An arginine on an exposed strand marks the site where a 73-residue minibinder is modelled against its target, a YbjN domain-containing protein from Myxococcota. All structures and binding outcomes here are computed predictions, and none comes from an assay.

The target sequence is: MNLLDTINRVATQNRWPLRQDANGEIRVEVGLQSGRTQVVTLAQGNDPEGDPIAYVWSVAGHISVARDLAAVMRFSLKLSYGCTAIKDDNVIVKHSLRLLGSDDHSFRKAMFFVARAADMLEAEAYGGADNN

The starting binder is: MSLFERLEREVRAIGPRDPNPYSPRGFRIALAFDRFFAENGASDETKREILERLGERPYARSAAQYVLEELSA

Predicted structure:
Amino acid sequence: MNLLDTINRVATQNRWPLRQDANGEIRVEVGLQSGRTQVVTLAQGNDPEGDPIAYVWSVAGHISVARDLAAVMRFSLKLSYGCTAIKDDNVIVKHSLRLLGSDDHSFRKAMFFVARAADMLEAEAYGGADNN
Amino acid sequence: MSLFERLEREVRAIGPRDPNPYSPRGFRIALAFDRFFAENGASDETKREILERLGERPYARSAAQYVLEELSA
């Protein structure tokens, strides 16, 4: 299974624009039902046993703007896909998938619900301003 | 319309004040540069010309420079 080929198919089927940066990370502009969009990033790594993993993550906002990080942690509990985390200076929603055994449908759902969660978190935790 | 004029128009239409690559605006700017380089090549000379021409537009210079540096890494 090739991550880029999989995400190209998913993005094409959903009319989500895709680009790959110089680092090899894949970025996709996911369309939400509200008519808003949210950028999702995908990258490949390995789990501790060496199995290939896809990481799916999206930025909700800068950590300095978050009023209540405990509320961010409580928001995480509500998620079916993803969890909240801090990456560099940003609050993100992050999800992991095994590349072996995950199909296009699994990636579509993870990408969409991670994007939706990050967008929702931005609205709830940061006062609704779209800073992305 | 020249290729540079088309690129400038695309960047202006997006309206970037922040070249944040994790935002939809930053993503669209990067995508416009991807298409431009696919059509015209990504030589150092081409990158310099883009920075010079877009540098006359303060709102676009920071975004262009950030995106060009990311594409060169």

That arginine, target Arg19, meets Phe27, Ala30 and Asp34 on the binder's second helix. Every swap is made in the binder, on the current lead, which at first is the starting design.

How does the variant with Leu31 to Arg and Val67 to Tyr fare against the target?

It is predicted to fare better, and becomes the current lead. Leu31 only grazes the target, whereas Arg31 lies against target Pro17 and Arg19 and hydrogen-bonds to the backbone of target Leu18, plausibly thanks to its long stem and polar tip. Tyr67, on the fourth helix, brushes target Arg19, which also gains a salt bridge with binder Glu70. Neither swap can claim sole credit.

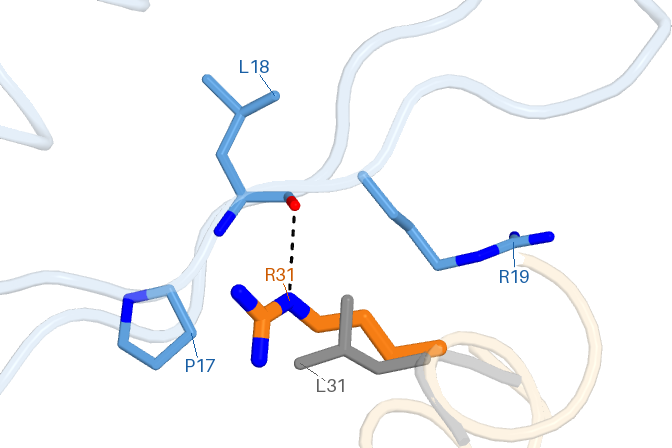
Leu31 to Arg, with the old side chain gray, the new one orange, and target Pro17, Leu18 and Arg19 blue. In every panel, a dashed line is a polar contact in that particular model; a bond that most other predictions lack is treated as absent in the text.

Do Pro21 to Glu, Pro24 to Gln and Arg28 to Gln raise, lower or preserve binding?

They lower predicted binding sharply, leaving no reliable pose. In the lead, the prolines rest on target Arg27 and Val39 respectively, and Arg28 pairs with target Glu29. Losing that charge pair, or the prolines' rigidity, may be responsible.

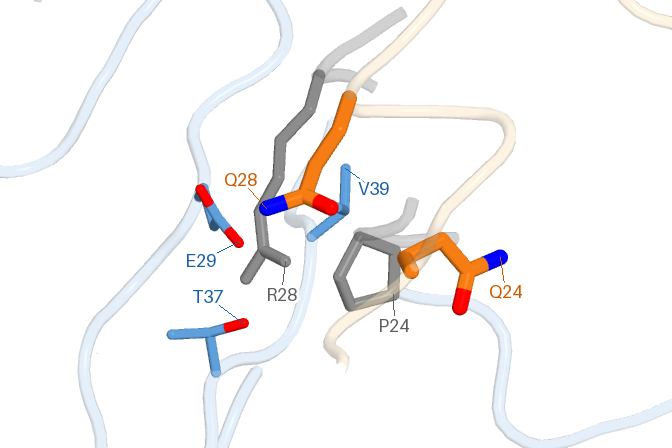
Pro24 to Gln and Arg28 to Gln, overlaid near target Glu29, Thr37 and Val39.

If we swap Ser23 to Leu and Phe27 to His, does the binder hold on any differently?

Yes, its modelled hold is far weaker, and its placement uncertain. Ser23, in a loop, merely skims target Val39, but Phe27 nestles among target Pro17, Leu18, Arg19, Arg27, Val28, Glu29 and Val39. The smaller, more polar histidine probably covers their nonpolar parts poorly.

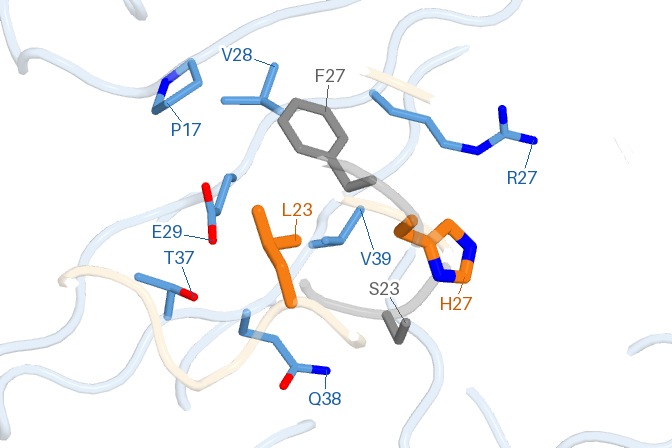
Phe27 to His and Ser23 to Leu, overlaid near target Pro17, Arg27, Glu29 and Val39.

Do Phe27 to Tyr and Ala73 to Leu improve binding?

No, they make predicted binding much worse, and no dependable complex emerges. The terminal Ala73 hardly reaches target Asn23, so suspicion falls on tyrosine's hydroxyl, which may lack room or a partner where Phe27 sits.

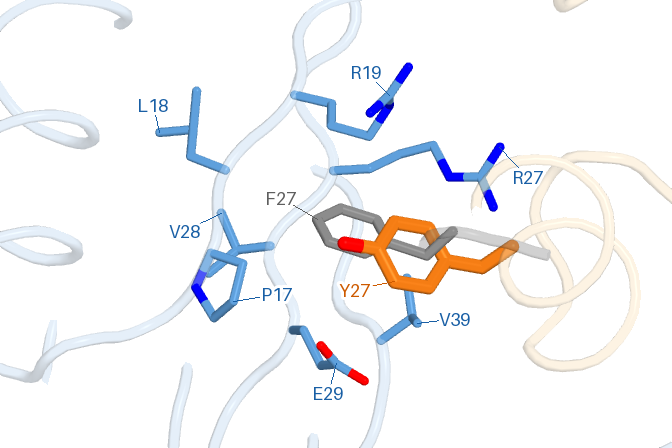
Phe27 to Tyr among target Pro17, Arg19, Arg27, Glu29 and Val39.

In what direction, if any, would Arg28 to Ala, Ala30 to Tyr and Arg31 to Leu move binding?

Steeply downward, by prediction, with no trustworthy pose. The arginines take with them a salt bridge to target Glu29 and a hydrogen bond to target Leu18, while tyrosine may crowd target Arg19. The starting design docks with Leu31, so that swap alone is an unlikely explanation.

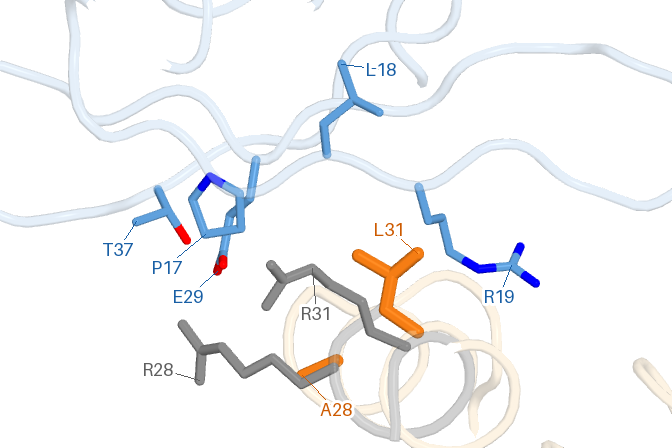
Arg31 to Leu and Arg28 to Ala, overlaid near target Pro17, Leu18, Arg19 and Glu29.

How does the variant with Ser23 to Gln, Pro24 to Lys and Phe27 to Asn compare with the current lead?

It is computed to fare far worse and cannot be placed reliably. Pro24 and Phe27 both cover target Val39 in the lead, and polar replacements presumably suit that greasy patch badly.

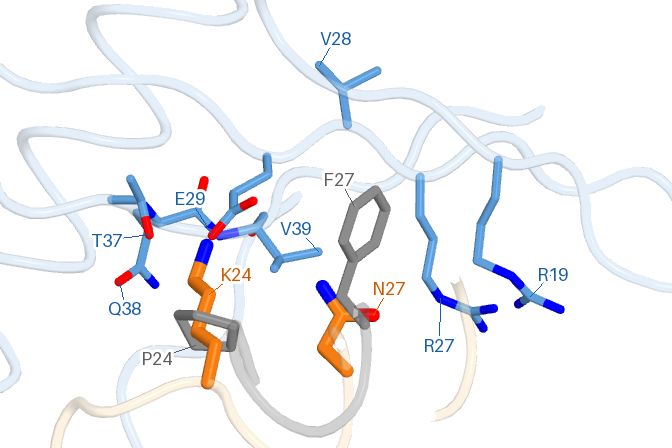
Phe27 to Asn and Pro24 to Lys, overlaid near target Arg19, Arg27, Glu29 and Val39.

With Pro24 to Gly and Phe27 to Trp, does the binder's hold change?

Yes, it loses much of its predicted hold, and its position becomes unclear. Glycine gives up proline's contact with target Val39 and may loosen the start of the helix, while tryptophan may be too large for phenylalanine's niche.

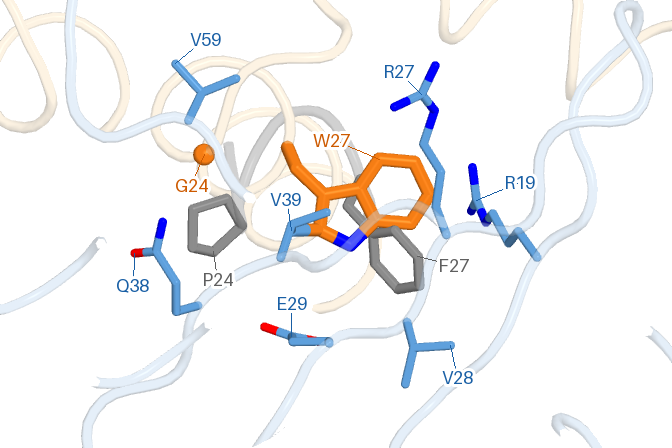
Phe27 to Trp and Pro24 to Gly beside target Arg19, Arg27, Glu29 and Val39.

Do Tyr22 to Val, Arg31 to Val and Asp34 to Tyr improve binding?

No, expected binding is far worse, without a credible docking. In the lead, the loop residue Tyr22 leans on target Arg27 and Val59, Arg31 reaches the target backbone, and Asp34 pairs with target Arg19. Short valines and an uncharged tyrosine probably cannot fill those roles.

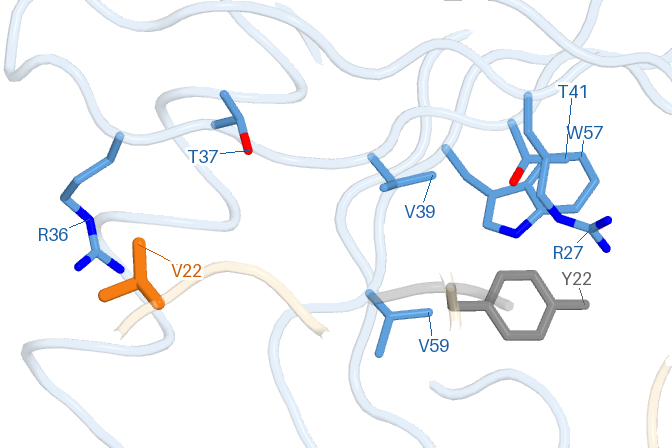
Tyr22 to Val, overlaid near target Arg27, Val39 and Val59.

Which way, if any, would Glu5 to Asp, Phe36 to Tyr and Gln65 to Glu move binding?

Predicted binding stays about where it is, and the swaps are not kept. These positions, on the first, second and fourth helices, make no lasting target contact before or after, which likely explains the indifference.

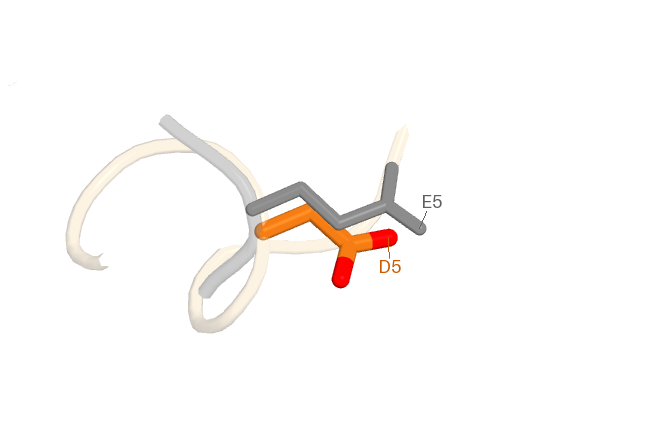
Glu5 to Asp in overlay, with no target residue close enough to draw.

Do Pro21 to Arg, Arg31 to Glu and Glu70 to Leu raise, lower or preserve binding?

They lower it in the model. Arg21 gains a salt bridge with target Asp21 but sits near the like charge of target Arg27. Glu31 loses the hydrogen bond to target Leu18 and only grazes target Pro17, and Leu70 forfeits salt bridges with target Arg19 and Arg27. The losses seem to outweigh the new pairing.

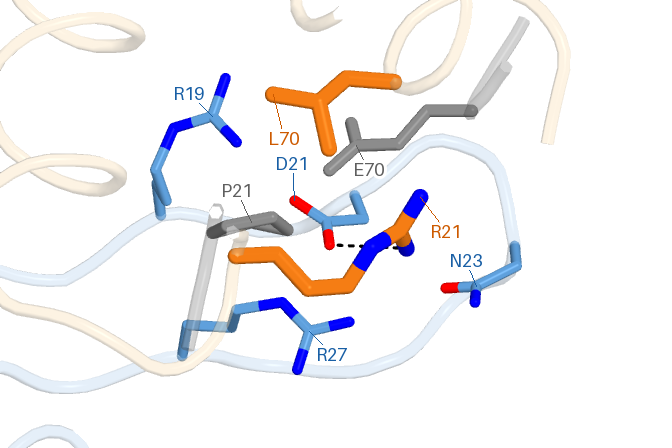
Glu70 to Leu and Pro21 to Arg beside target Arg19, Asp21 and Arg27.

If we swap Phe27 to Leu and Ala30 to Arg, does the binder hold on any differently?

Yes, its computed hold is much poorer, with no settled pose. Leucine lacks the broad ring that spans the target's strands, and Arg30 would put positive charge against target Arg19, where alanine fits. Either could be to blame.

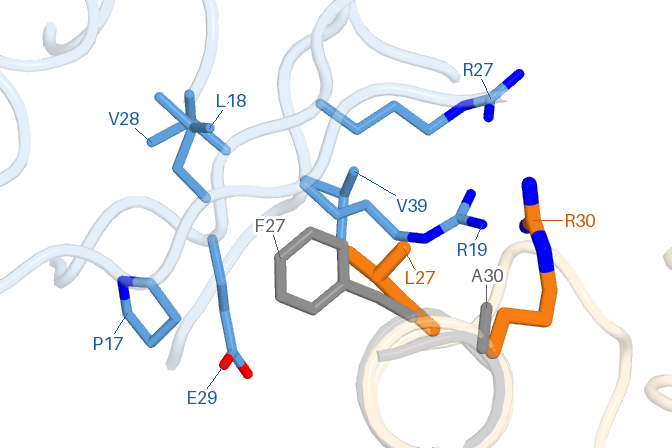
Phe27 to Leu and Ala30 to Arg, overlaid near target Arg19, Arg27 and Val39.

Do Ala30 to Gln and Asp34 to Tyr improve binding?

No, predicted binding is far worse, and the complex is uncertain. Both original residues meet target Arg19, so adding bulk there while removing Asp34's salt bridge may leave that arginine poorly accommodated, even with binder Phe27 intact.

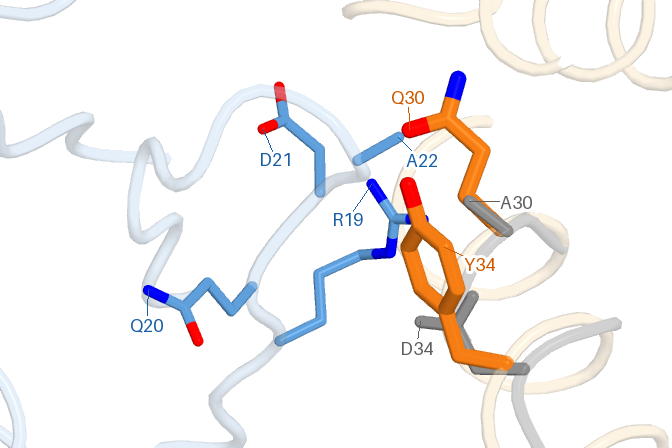
Asp34 to Tyr and Ala30 to Gln, overlaid near target Arg19 and Asp21.

In what direction, if any, would Ser23 to Arg and Glu70 to Arg move binding?

Far downward in the prediction, with no convincing placement. Ser23 has little contact to lose, but Glu70 pairs with target Arg19 and Arg27. Reversing its charge probably turns attraction into repulsion, despite the nearby target Asp21.

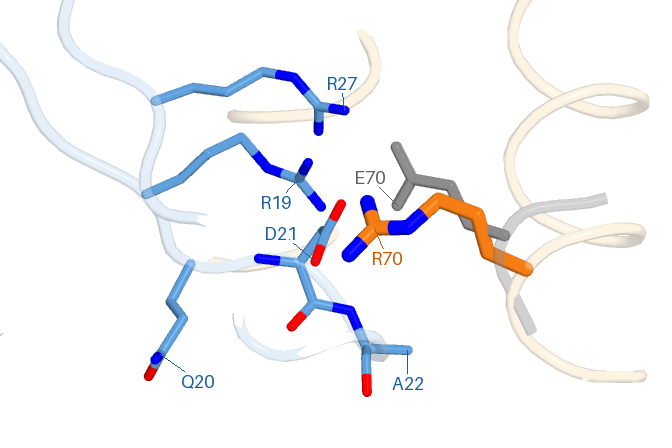
Glu70 to Arg, overlaid near target Arg19, Asp21 and Arg27.

How does the variant with Ala30 to Lys and Asp34 to Thr fare?

It is predicted to fare much worse and finds no reliable fit. Target Arg19 would lose an acidic partner and gain a positive neighbour in place of alanine, a plausible double penalty.

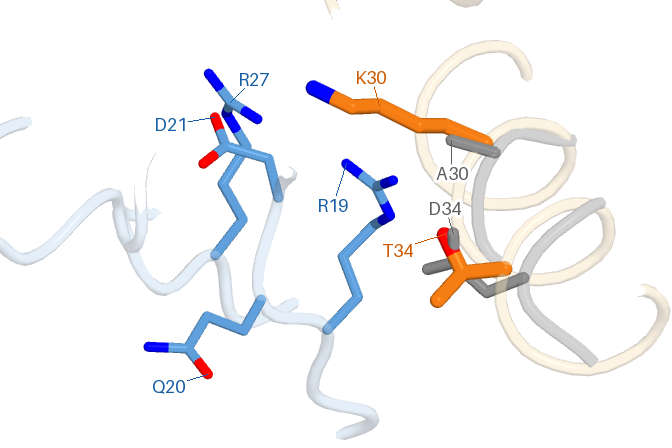
Ala30 to Lys and Asp34 to Thr, overlaid near target Arg19, Asp21 and Arg27.

Do Asp34 to Gly, Tyr67 to Phe and Glu70 to Ser raise, lower or preserve binding?

They lower modelled binding greatly, leaving the pose in doubt. Tyr67 touches target Arg19 only lightly, so the likelier cause is removing both acids that pair with that arginine.

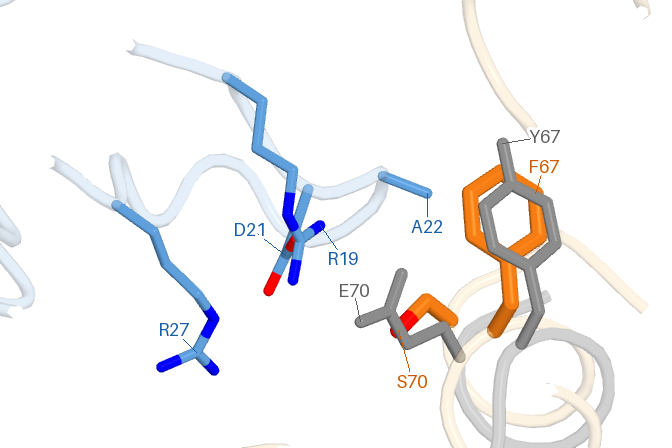
Glu70 to Ser and Tyr67 to Phe beside target Arg19, Asp21 and Arg27.

With Tyr66 to Phe and Ala73 to Gln, does the binder hold on any differently?

Yes, it is predicted to hold on better, and this variant becomes the current lead. Tyr66, on the fourth helix, has no stable contact, whereas Phe66 settles against target Asp21 and Arg27. Gln73, longer than alanine, hydrogen-bonds to the backbone of target Asn23. Either swap may drive the gain. Elsewhere, new hydrogen bonds join binder Pro21 to target Arg27 and binder Glu70 to target Ala22, while some packing on target Val28 and Pro17 slips.

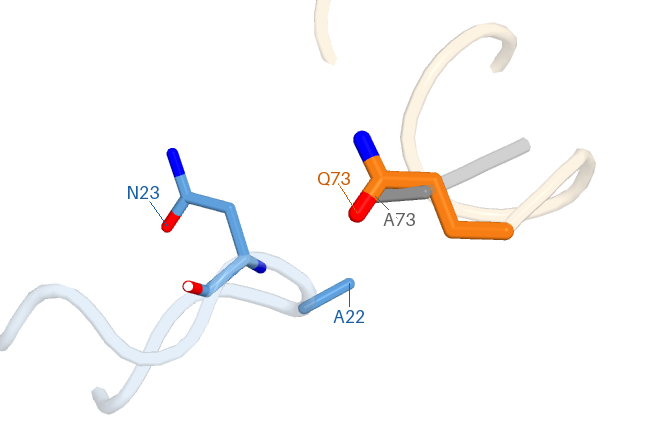
Ala73 to Gln, overlaid near target Ala22 and Asn23.

Does Ala30 to Ile improve binding?

Yes, predicted binding improves, and this lone swap is carried forward. Both residues rest against target Arg19, so no new partner explains the gain. Isoleucine may simply cover more of the arginine's hydrocarbon stem. Tyrosine, arginine, glutamine and lysine are longer and have polar ends, which may matter here, although each comes with other swaps.

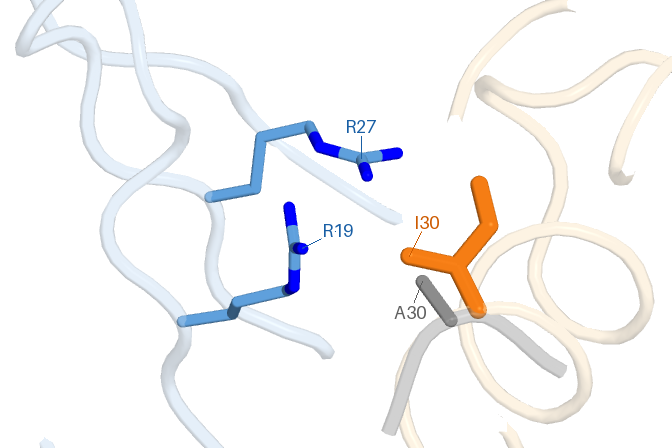
Ala30 to Ile beside target Arg19 and Arg27.

Which way, if any, would Pro16 to Leu, Asp18 to Ser and Gly55 to Ala move binding?

Upward, by prediction, making this variant the current lead. In the loop, Ser18 meets target Asn131, where Asp18 has no steady contact, though binder Pro21 loses its hydrogen bond and binder Tyr22 leaves target Val59. Leu16 in that loop and Ala55 in the third helix stay clear of the target. Alanine may steady its helix, but the contacts do not clearly explain the gain.

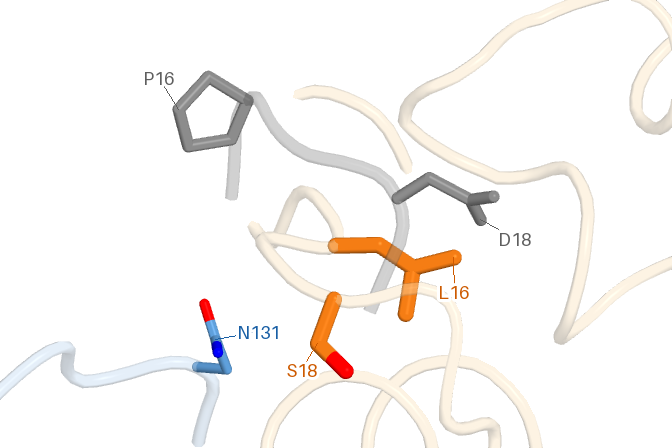
Asp18 to Ser and Pro16 to Leu, overlaid with target Asn131 in view.

How does the variant with Arg28 to Asn and Arg31 to Gly compare with the current lead?

It is expected to fare far worse, with no dependable pose. Arg28 pairs with target Glu29 and hydrogen-bonds to target Thr37, while Arg31 lies along target Pro17 and Arg19. The short, neutral replacements probably reach neither patch, and glycine may weaken the helix.

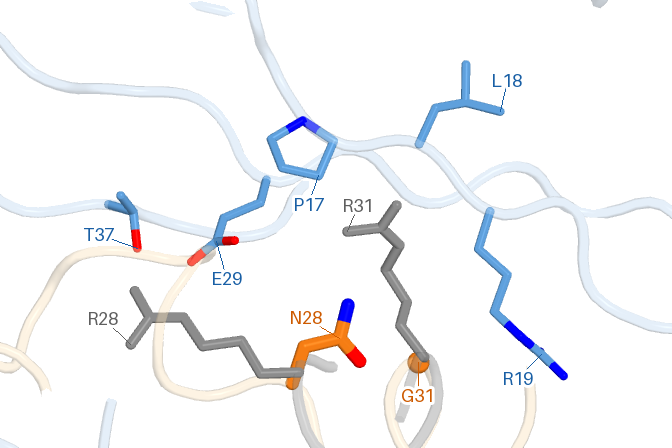
Arg28 to Asn and Arg31 to Gly, overlaid near target Pro17, Arg19, Glu29 and Thr37.

The best design overall carries Leu16, Ser18, Ile30, Arg31, Ala55, Phe66, Tyr67 and Gln73. It is predicted to bind far better than the start, with a confidently modelled interface.

Its sequence is: MSLFERLEREVRAIGLRSPNPYSPRGFRIIRAFDRFFAENGASDETKREILERLAERPYARSAAQFYLEELSQ

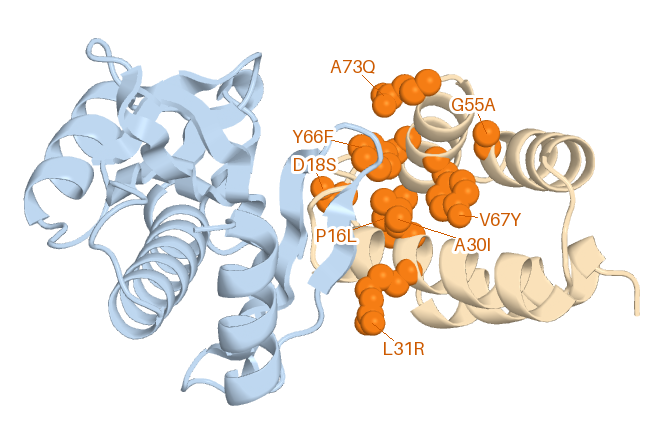
The final complex, with the target pale blue, the binder pale orange and side chains that differ from the start as orange spheres.

The predictions favor a binder whose second helix sets Phe27 among target Pro17, Arg19, Arg27, Glu29 and Val39. Around target Arg19 they favor a branched hydrophobic residue at binder position 30, arginine at 31 and acids at 34 and 70, while binder Arg28 supplies a positive partner for target Glu29. At the edges, they favor binder Tyr22 and Phe66 against target Arg27, binder Pro24 against target Asn132, and neutral polar residues at binder positions 18 and 73 beside the target's loops. They disfavor replacing Phe27, even with another aromatic, stripping out the salt bridges, or putting positive charge at binder position 30 or 70, though each warning rests on variants with several swaps.